# Side-chain requirements of a minibinder against a bacterial GIY-YIG domain-containing protein

The starting design is a 91-residue minibinder that lays two helices against a bacterial GIY-YIG domain-containing protein. All structures and binding outcomes described here are computational predictions, and none has been measured.

Target sequence: MLWTVYVLVSNSSSRSYVGITKDLDRRLQQHNGELPGGARTTTHGRPWKIGVRYGPFEERGEAQRVEYEVKKRRGADRLVWVPAAPGI

Starting design: SVQEVIDLEFEVLRKMRALVQKTVDSGESRAEKRAIFAQHLQGAENIHKILKDLRKTSKKDPGVSQDAIRQIAQLIIEFKEVIDFLRQQLA

On the binder's first helix, Val5 and Leu8 meet the target's Ser12–Ser14 loop. Leu8, Glu11, Val12, Lys15 and Leu19 cover a helical patch formed by target Ala76, Asp77, Leu79 and Val80, where Lys15 makes a salt bridge with Asp77. The second helix runs from target Val82 along the strand spanning Lys49 to Tyr54, to which binder Gln39, Gln42 and Asn46 form hydrogen bonds.

## 1. p.Leu8His/Lys15Tyr/His40Leu

This mutant is expected to hurt greatly relative to the starting design. No reliable pose emerges, so the new contacts are unknown. Plausibly, histidine suits target Ala76 less than leucine does, and tyrosine cannot replace the charge facing Asp77. The change at binder position 40, against target Val80, may also contribute.

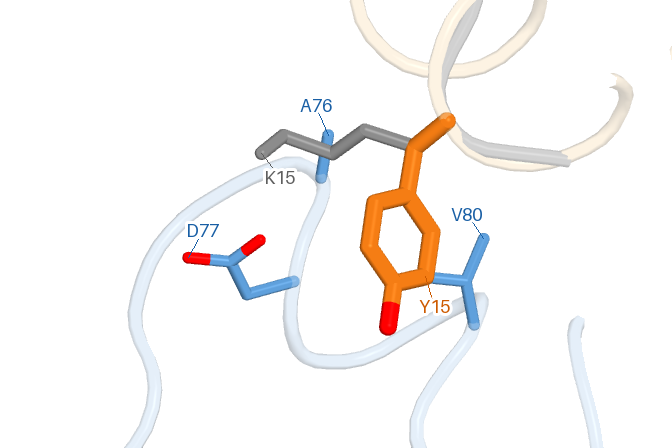
Binder p.Lys15Tyr, laid onto the earlier pose, with the old side chain gray, the new one orange and target Ala76, Asp77 and Val80 blue. The close-ups each come from a single predicted structure, whose polar contacts are dashed; only those that persist from model to model count as bonds in the text.

## 2. p.Gly43Ser

This substitution is expected to help greatly, and the mutant becomes the running best. Glycine, in the second helix, only grazes target Ile50 and Gly51, whereas serine rests against Val52 and hydrogen-bonds to the Leu79 backbone. A small polar side chain thus appears to bridge the target's strand and helix. Nearby contacts also shift: binder Met16 reaches target Val80, and Gln39 trades target Val52 for Val82.

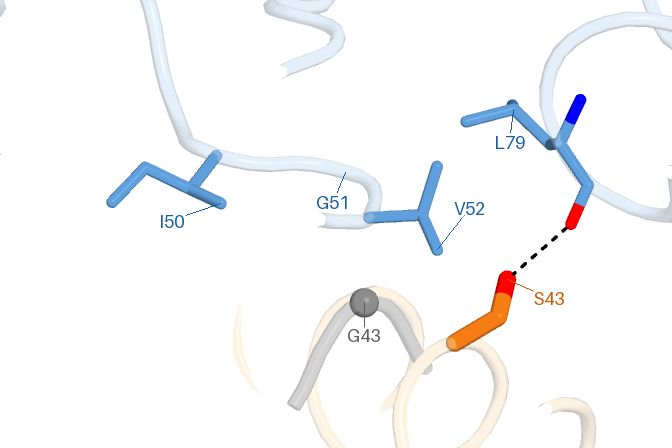
Binder p.Gly43Ser beside target Ile50, Gly51, Val52 and Leu79.

## 3. p.Glu11Asp/Asn46Ser/Arg55Tyr

Together, these substitutions are expected to hurt severely. In the running best, binder Glu11 lies on target Ala76, Asn46 hydrogen-bonds to the target's Gly51 backbone, and Arg55 has no lasting partner. Shortening the first two may loosen both helices, but the mutant cannot be placed with confidence.

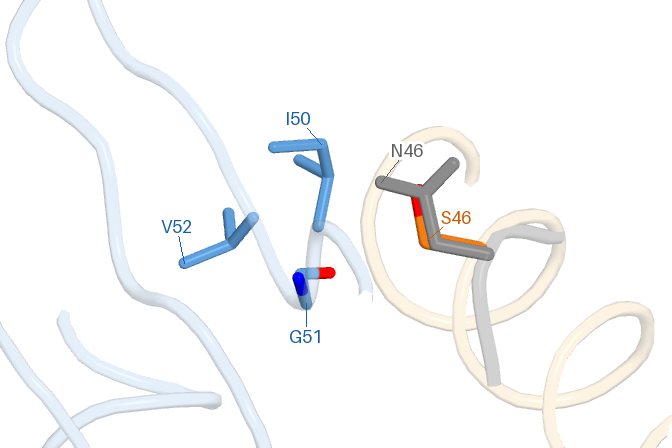
Binder p.Asn46Ser with target Ile50, Gly51 and Val52.

## 4. p.Glu11Asp/Glu28Leu/Asn46Ser

This combination is expected to hurt. Binder Asp11 still reaches target Ala76, but Ser46 sits on Gly51 without the hydrogen bond, probably because it is too short. Loop residue 28 gives up a faint contact with target Ile88, and binder Lys15 no longer lies closely against Asp77.

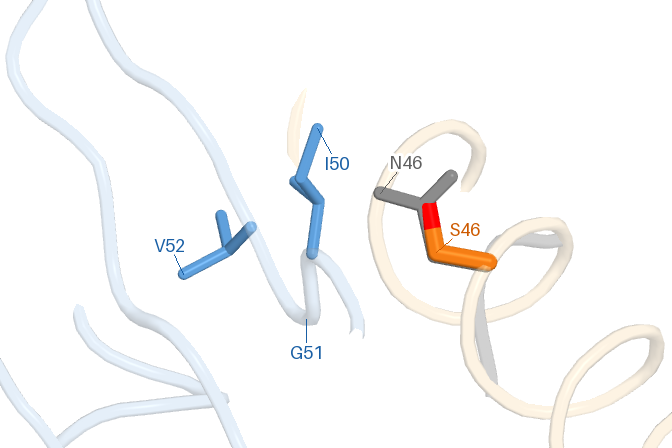
Target Ile50, Gly51 and Val52 around binder p.Asn46Ser.

## 5. p.Glu11Asp/Ile50Leu/Leu54Val

Although chemically conservative, these substitutions are expected to hurt badly. Binder positions 11, 50 and 54 lose touch with target Ala76, Lys49 and Asn11, respectively, the last already a marginal contact. Binder Val5 and Lys15 also lose contacts, which suggests a disturbance across the interface.

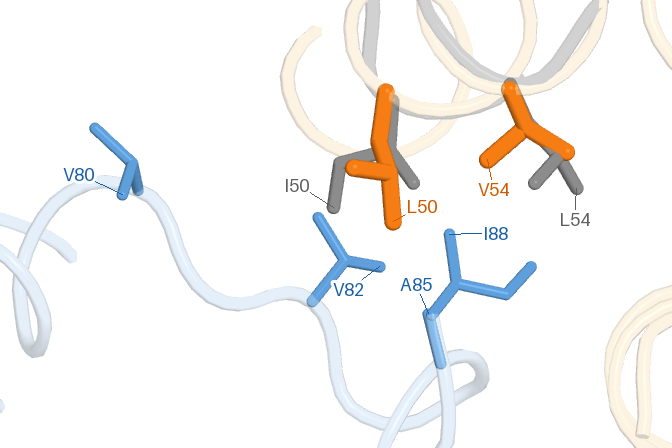
Binder p.Ile50Leu/Leu54Val, with the old binder laid onto the new pose and target Val80, Val82, Ala85 and Ile88 drawn.

## 6. p.Val5Ile/Glu28Asp/Asn46Ser

The mutant is expected to hurt greatly. Binder Ile5 keeps valine's contacts with target Asn11 to Ser13, while Asp28 leaves Ile88 and Ser46 again lacks the bond to Gly51. Binder Glu4 and Lys15 lose close contact with target Ser13 and Asp77. Ser46 recurs in unfavorable mutants, but its effect is not isolated.

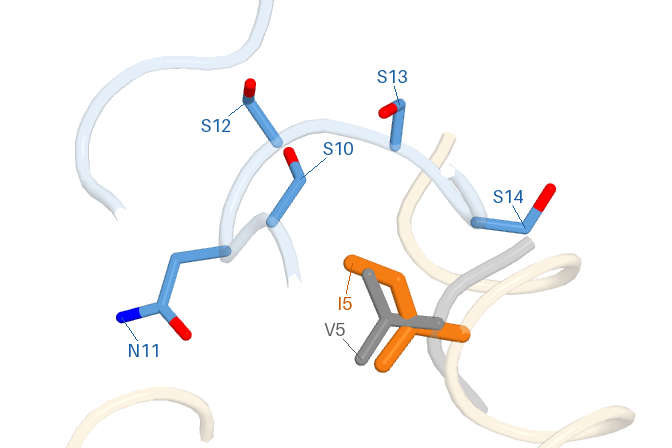
Binder p.Val5Ile against target Ser10 to Ser14.

## 7. p.Leu54Pro

Proline alone is expected to hurt severely here. Binder Leu54 only brushes target Asn11, so little direct contact is at stake, yet the whole pose changes. Proline lacks the backbone amide hydrogen that a helix needs and probably distorts the second helix.

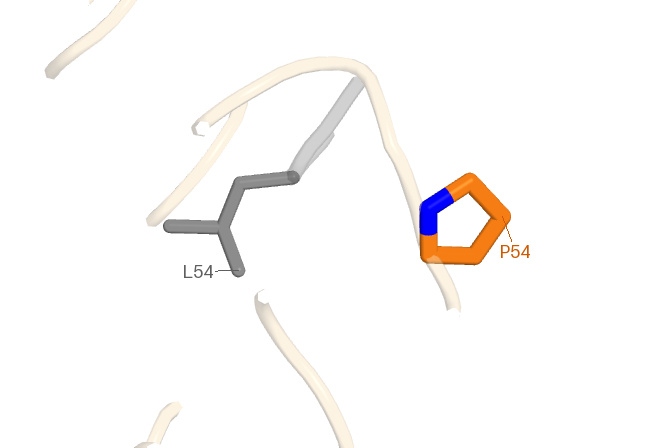
Binder p.Leu54Pro, with the old binder laid onto the new pose and no target residue near enough to draw.

## 8. p.Glu28Met

This substitution is expected to make little difference and is not carried forward. The binder's loop glutamate skims target Ile88, and methionine finds no stable partner, so that contact seems dispensable.

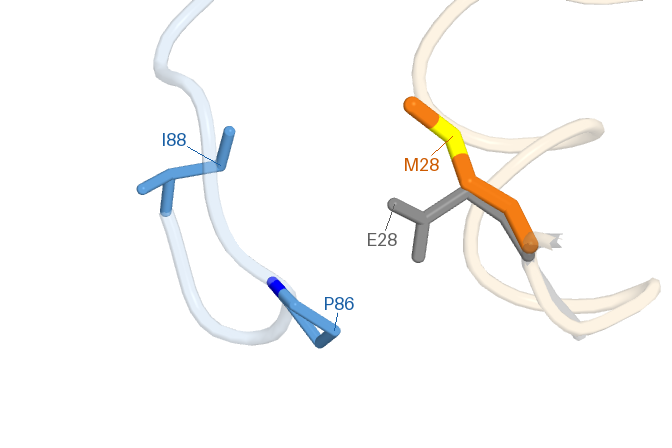
Binder p.Glu28Met near target Pro86 and Ile88.

## 9. p.His48Arg

No appreciable change is expected, and the running best stands. Although position 48 belongs to the binder's second helix, neither side chain consistently engages the target.

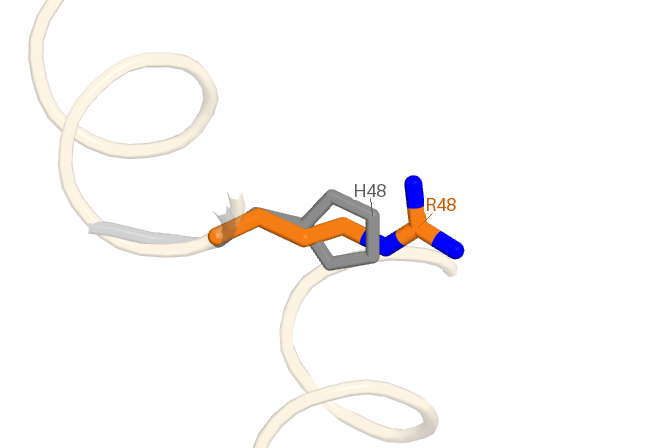
Binder p.His48Arg, with no target residue close enough to show.

## 10. p.Arg55Tyr

This mutant is expected to be neutral and is not retained. Neither arginine nor tyrosine holds a target contact. The damage in mutant 3 therefore more likely arises at binder position 11, position 46 or both.

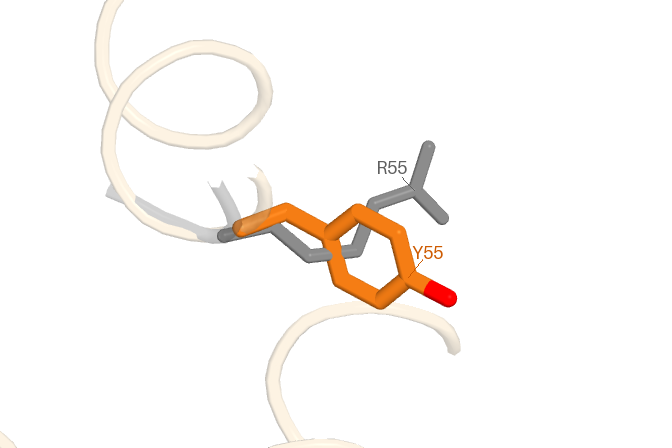
Binder p.Arg55Tyr, with no target residue within drawing distance.

## 11. p.Val20Ile/Asn46Ala/Gly63Asn

These substitutions are expected to hurt. Binder positions 20 and 63 stay out of the interface, while Ala46 touches target Gly51 but has no side-chain group to hydrogen-bond with it. Binder Ser43 loses its bond to target Leu79, and His40 leaves Val80. A new contact between binder Ala35 and target Pro86 apparently does not compensate.

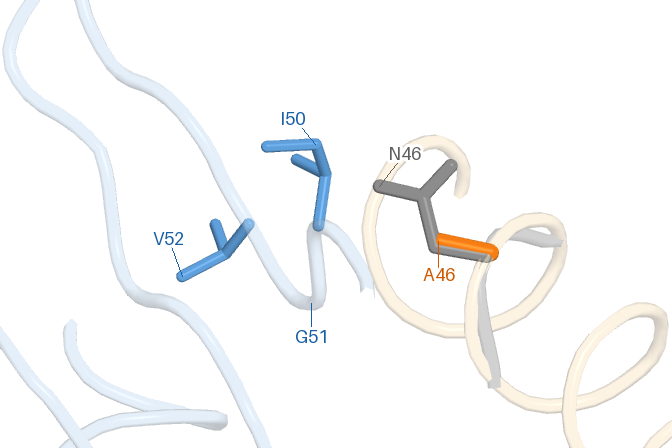
Binder p.Asn46Ala facing target Ile50, Gly51 and Val52.

## 12. p.Ser43Asn/Asn46Gly/His48Arg

This set, too, is expected to hurt. Binder Asn43 preserves serine's contacts with target Val52 and Leu79, and Arg48 is neutral alone. Suspicion falls on Gly46, which abandons target Gly51 and may destabilize the helix. Binder His40 and Gln42 also lose close contact with target Val80 and Arg53.

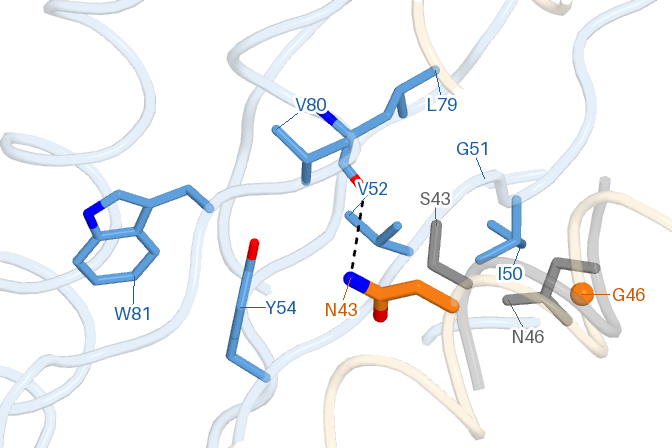
Binder p.Ser43Asn/Asn46Gly among target residues including Gly51, Val52, Tyr54, Leu79 and Val80.

## 13. p.Glu4Arg/His40Asn/Ile50Gln

The combination is expected to hurt greatly. Binder Gln50 gains hydrogen bonds to target Asn11 and the Ser10 backbone but gives up isoleucine's contact with Lys49. Binder Asn40 scarcely reaches target Val80 and Val82, and Arg4 only grazes Ser13 and Ser14. The added hydrogen bonds seem not to repay the lost nonpolar contact.

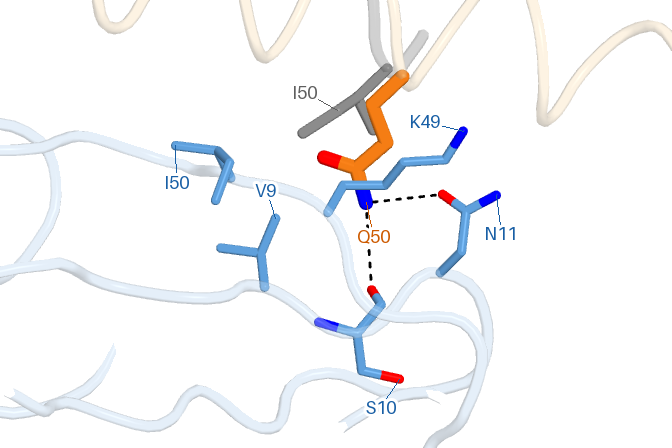
Binder p.Ile50Gln with target Val9, Ser10, Asn11, Lys49 and Ile50.

## 14. p.Leu8Tyr/Met16Val/Gln42Trp

These changes are expected to hurt badly, and they leave no dependable pose. In the running best, binder Leu8 fits against target Gly75 and Ala76, Met16 covers Val80, and Gln42 bonds to the Arg53 backbone. The aromatic rings may be too bulky and valine too short, but these effects cannot be separated.

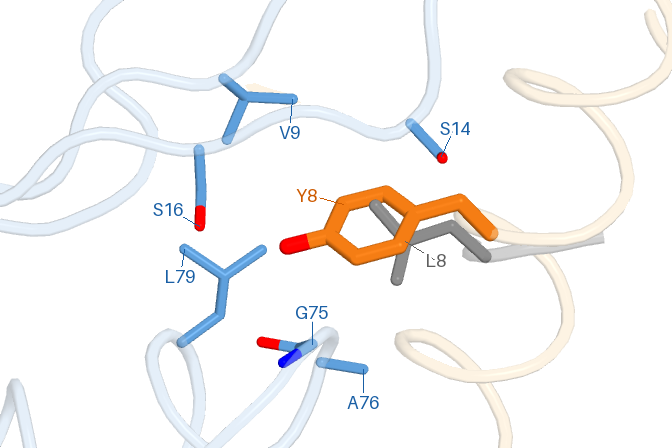
Binder p.Leu8Tyr near target Ser14, Gly75, Ala76 and Leu79.

## 15. p.Glu32Lys/Asn46Ala/Ile47Phe

This mutant is expected to help, and all three substitutions join Ser43 in the running best. Whereas binder Ile47 hardly reaches target Leu79, Phe47 lies against both Leu79 and Gly51, and binder Leu8 now meets Leu79 too. Ala46 stays on target Gly51 without a hydrogen bond, and Lys32 lightly touches target Ala84 and Pro86. Binder Met16 and His40 leave target Val80, and Ser43 loosens from Val52.

Because Ala46 also occurs in the unfavorable mutant 11, the phenyl ring is a plausible source of the gain, perhaps filling space over the target glycine. No mutant isolates it, however.

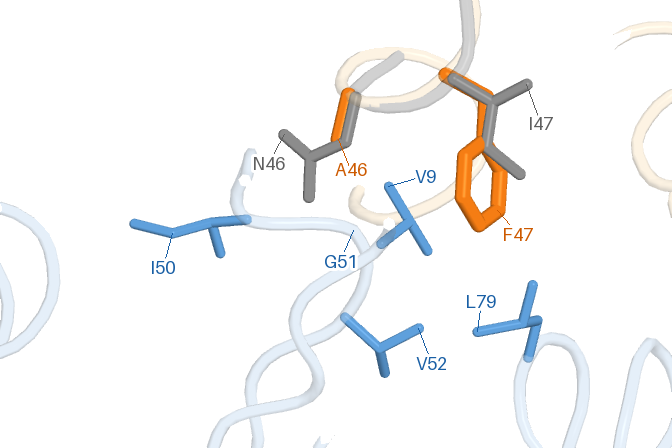
Binder p.Asn46Ala/Ile47Phe against target Val9, Ile50, Gly51, Val52 and Leu79.

## 16. p.Lys15Ser/Phe47Tyr/Asp53Thr

Relative to the new running best, this set is expected to hurt. Binder Tyr47 keeps the ring's contacts and adds a hydrogen bond to the target's Leu79 backbone. Ser15 and Thr53, however, forfeit the salt bridges to target Asp77 and Lys49. Lost charge pairing is the likelier cause, although a cost from the tyrosine hydroxyl cannot be excluded.

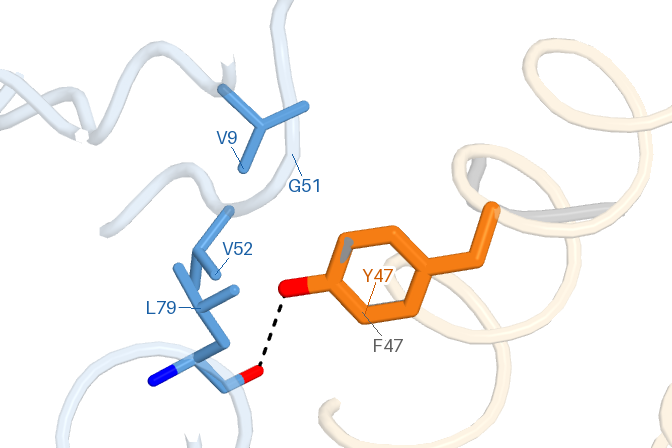
Binder p.Phe47Tyr beside target Val9, Gly51, Val52 and Leu79.

## 17. p.Glu4Arg

The charge reversal is expected neither to help nor to hurt, and is not kept. At the start of the first helix, arginine exchanges contact with target Ser13 for a hydrogen bond to Ser14. Farther away, binder Ile36 leaves target Val82. The result hints that positions 40 and 50 matter more in mutant 13, although the background differs.

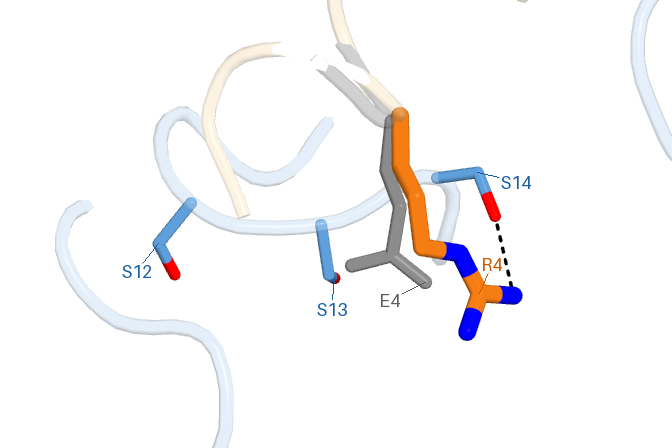
Binder p.Glu4Arg next to target Ser12, Ser13 and Ser14.

## 18. p.Glu4Asp

Little change is expected from the shorter acid, so Glu4 stays. Both side chains rest on target Ser13, and this uncharged stretch of loop seems tolerant of length and charge at binder position 4.

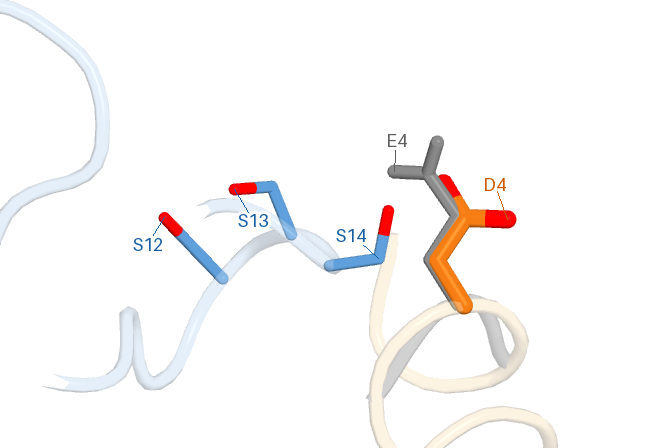
Target Ser12, Ser13 and Ser14 beside binder p.Glu4Asp.

## 19. p.Ile36Phe/Ser43Ile/Phe47Lys

This mutant is expected to hurt severely. Binder position 36 moves from target Val82 to Ala85 and Pro86, position 43 moves to Tyr54, and position 47 leaves Gly51 and Leu79 for Val52. The second helix appears displaced, perhaps because isoleucine crowds a narrow site and lysine's charge suits Leu79 poorly.

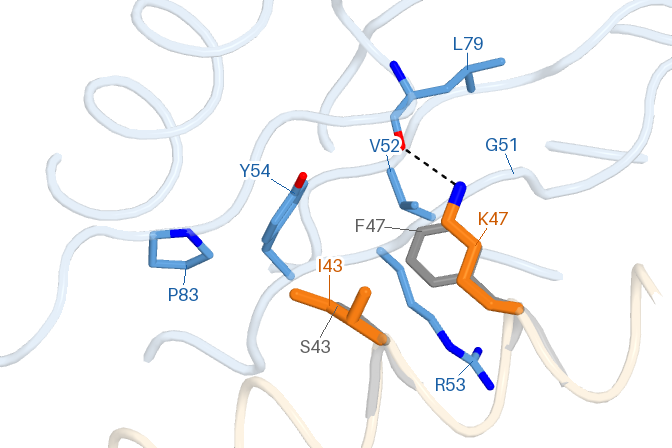
Binder p.Ser43Ile/Phe47Lys, with the old binder laid onto the new pose, near target Gly51 to Tyr54, Leu79 and Pro83.

## The resulting design and the target's preferences

The best design overall is mutant 15, which carries p.Glu32Lys/Gly43Ser/Asn46Ala/Ile47Phe relative to the start. Together these substitutions are expected to help greatly, and the interface is predicted with confidence.

Final design: SVQEVIDLEFEVLRKMRALVQKTVDSGESRAKKRAIFAQHLQSAEAFHKILKDLRKTSKKDPGVSQDAIRQIAQLIIEFKEVIDFLRQQLA

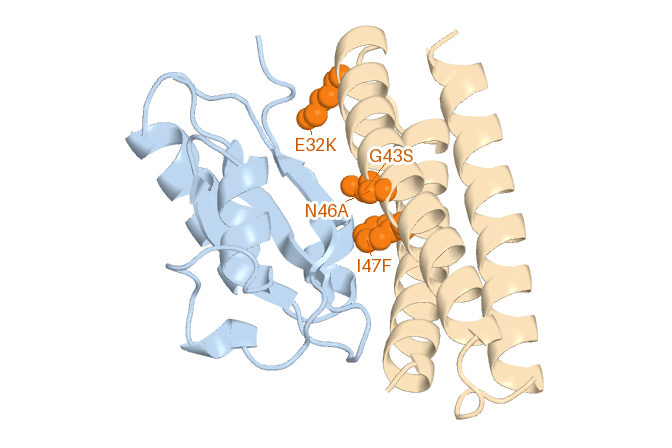
The whole final complex, with the target pale blue, the binder pale orange and side chains that differ from the start as orange spheres.

The predictions favor a binder that covers the target's helical patch and neighboring strand together. On the first helix, this means aliphatic side chains at positions 5, 8, 12 and 19, running from the target's serine-rich loop across Ala76, Leu79 and Val80. On the second, Ile36 and His40 cover target Val82, Gln39 and Gln42 bond to the Arg53 backbone, and Ile50 rests on Lys49. Binder Lys15 and Asp53 complement the charges of target Asp77 and Lys49.

Between target Gly51 and Leu79, the predictions favor a small polar residue at binder position 43 and, as part of a combination, alanine at 46 with phenylalanine at 47. Ser43 is the only substitution predicted to help on its own, although its contacts are slight in the final design. Positions 4, 28, 48 and 55 tolerate the single substitutions tried, without benefit.

The predictions disfavor proline at position 54 of the second helix. On the weaker evidence of combined substitutions, they also disfavor removing the salt bridges, shortening Glu11, and replacing His40 or Ile50 with amide side chains. The same holds for rings at position 8, isoleucine at 43, serine or glycine at 46, and lysine at 47.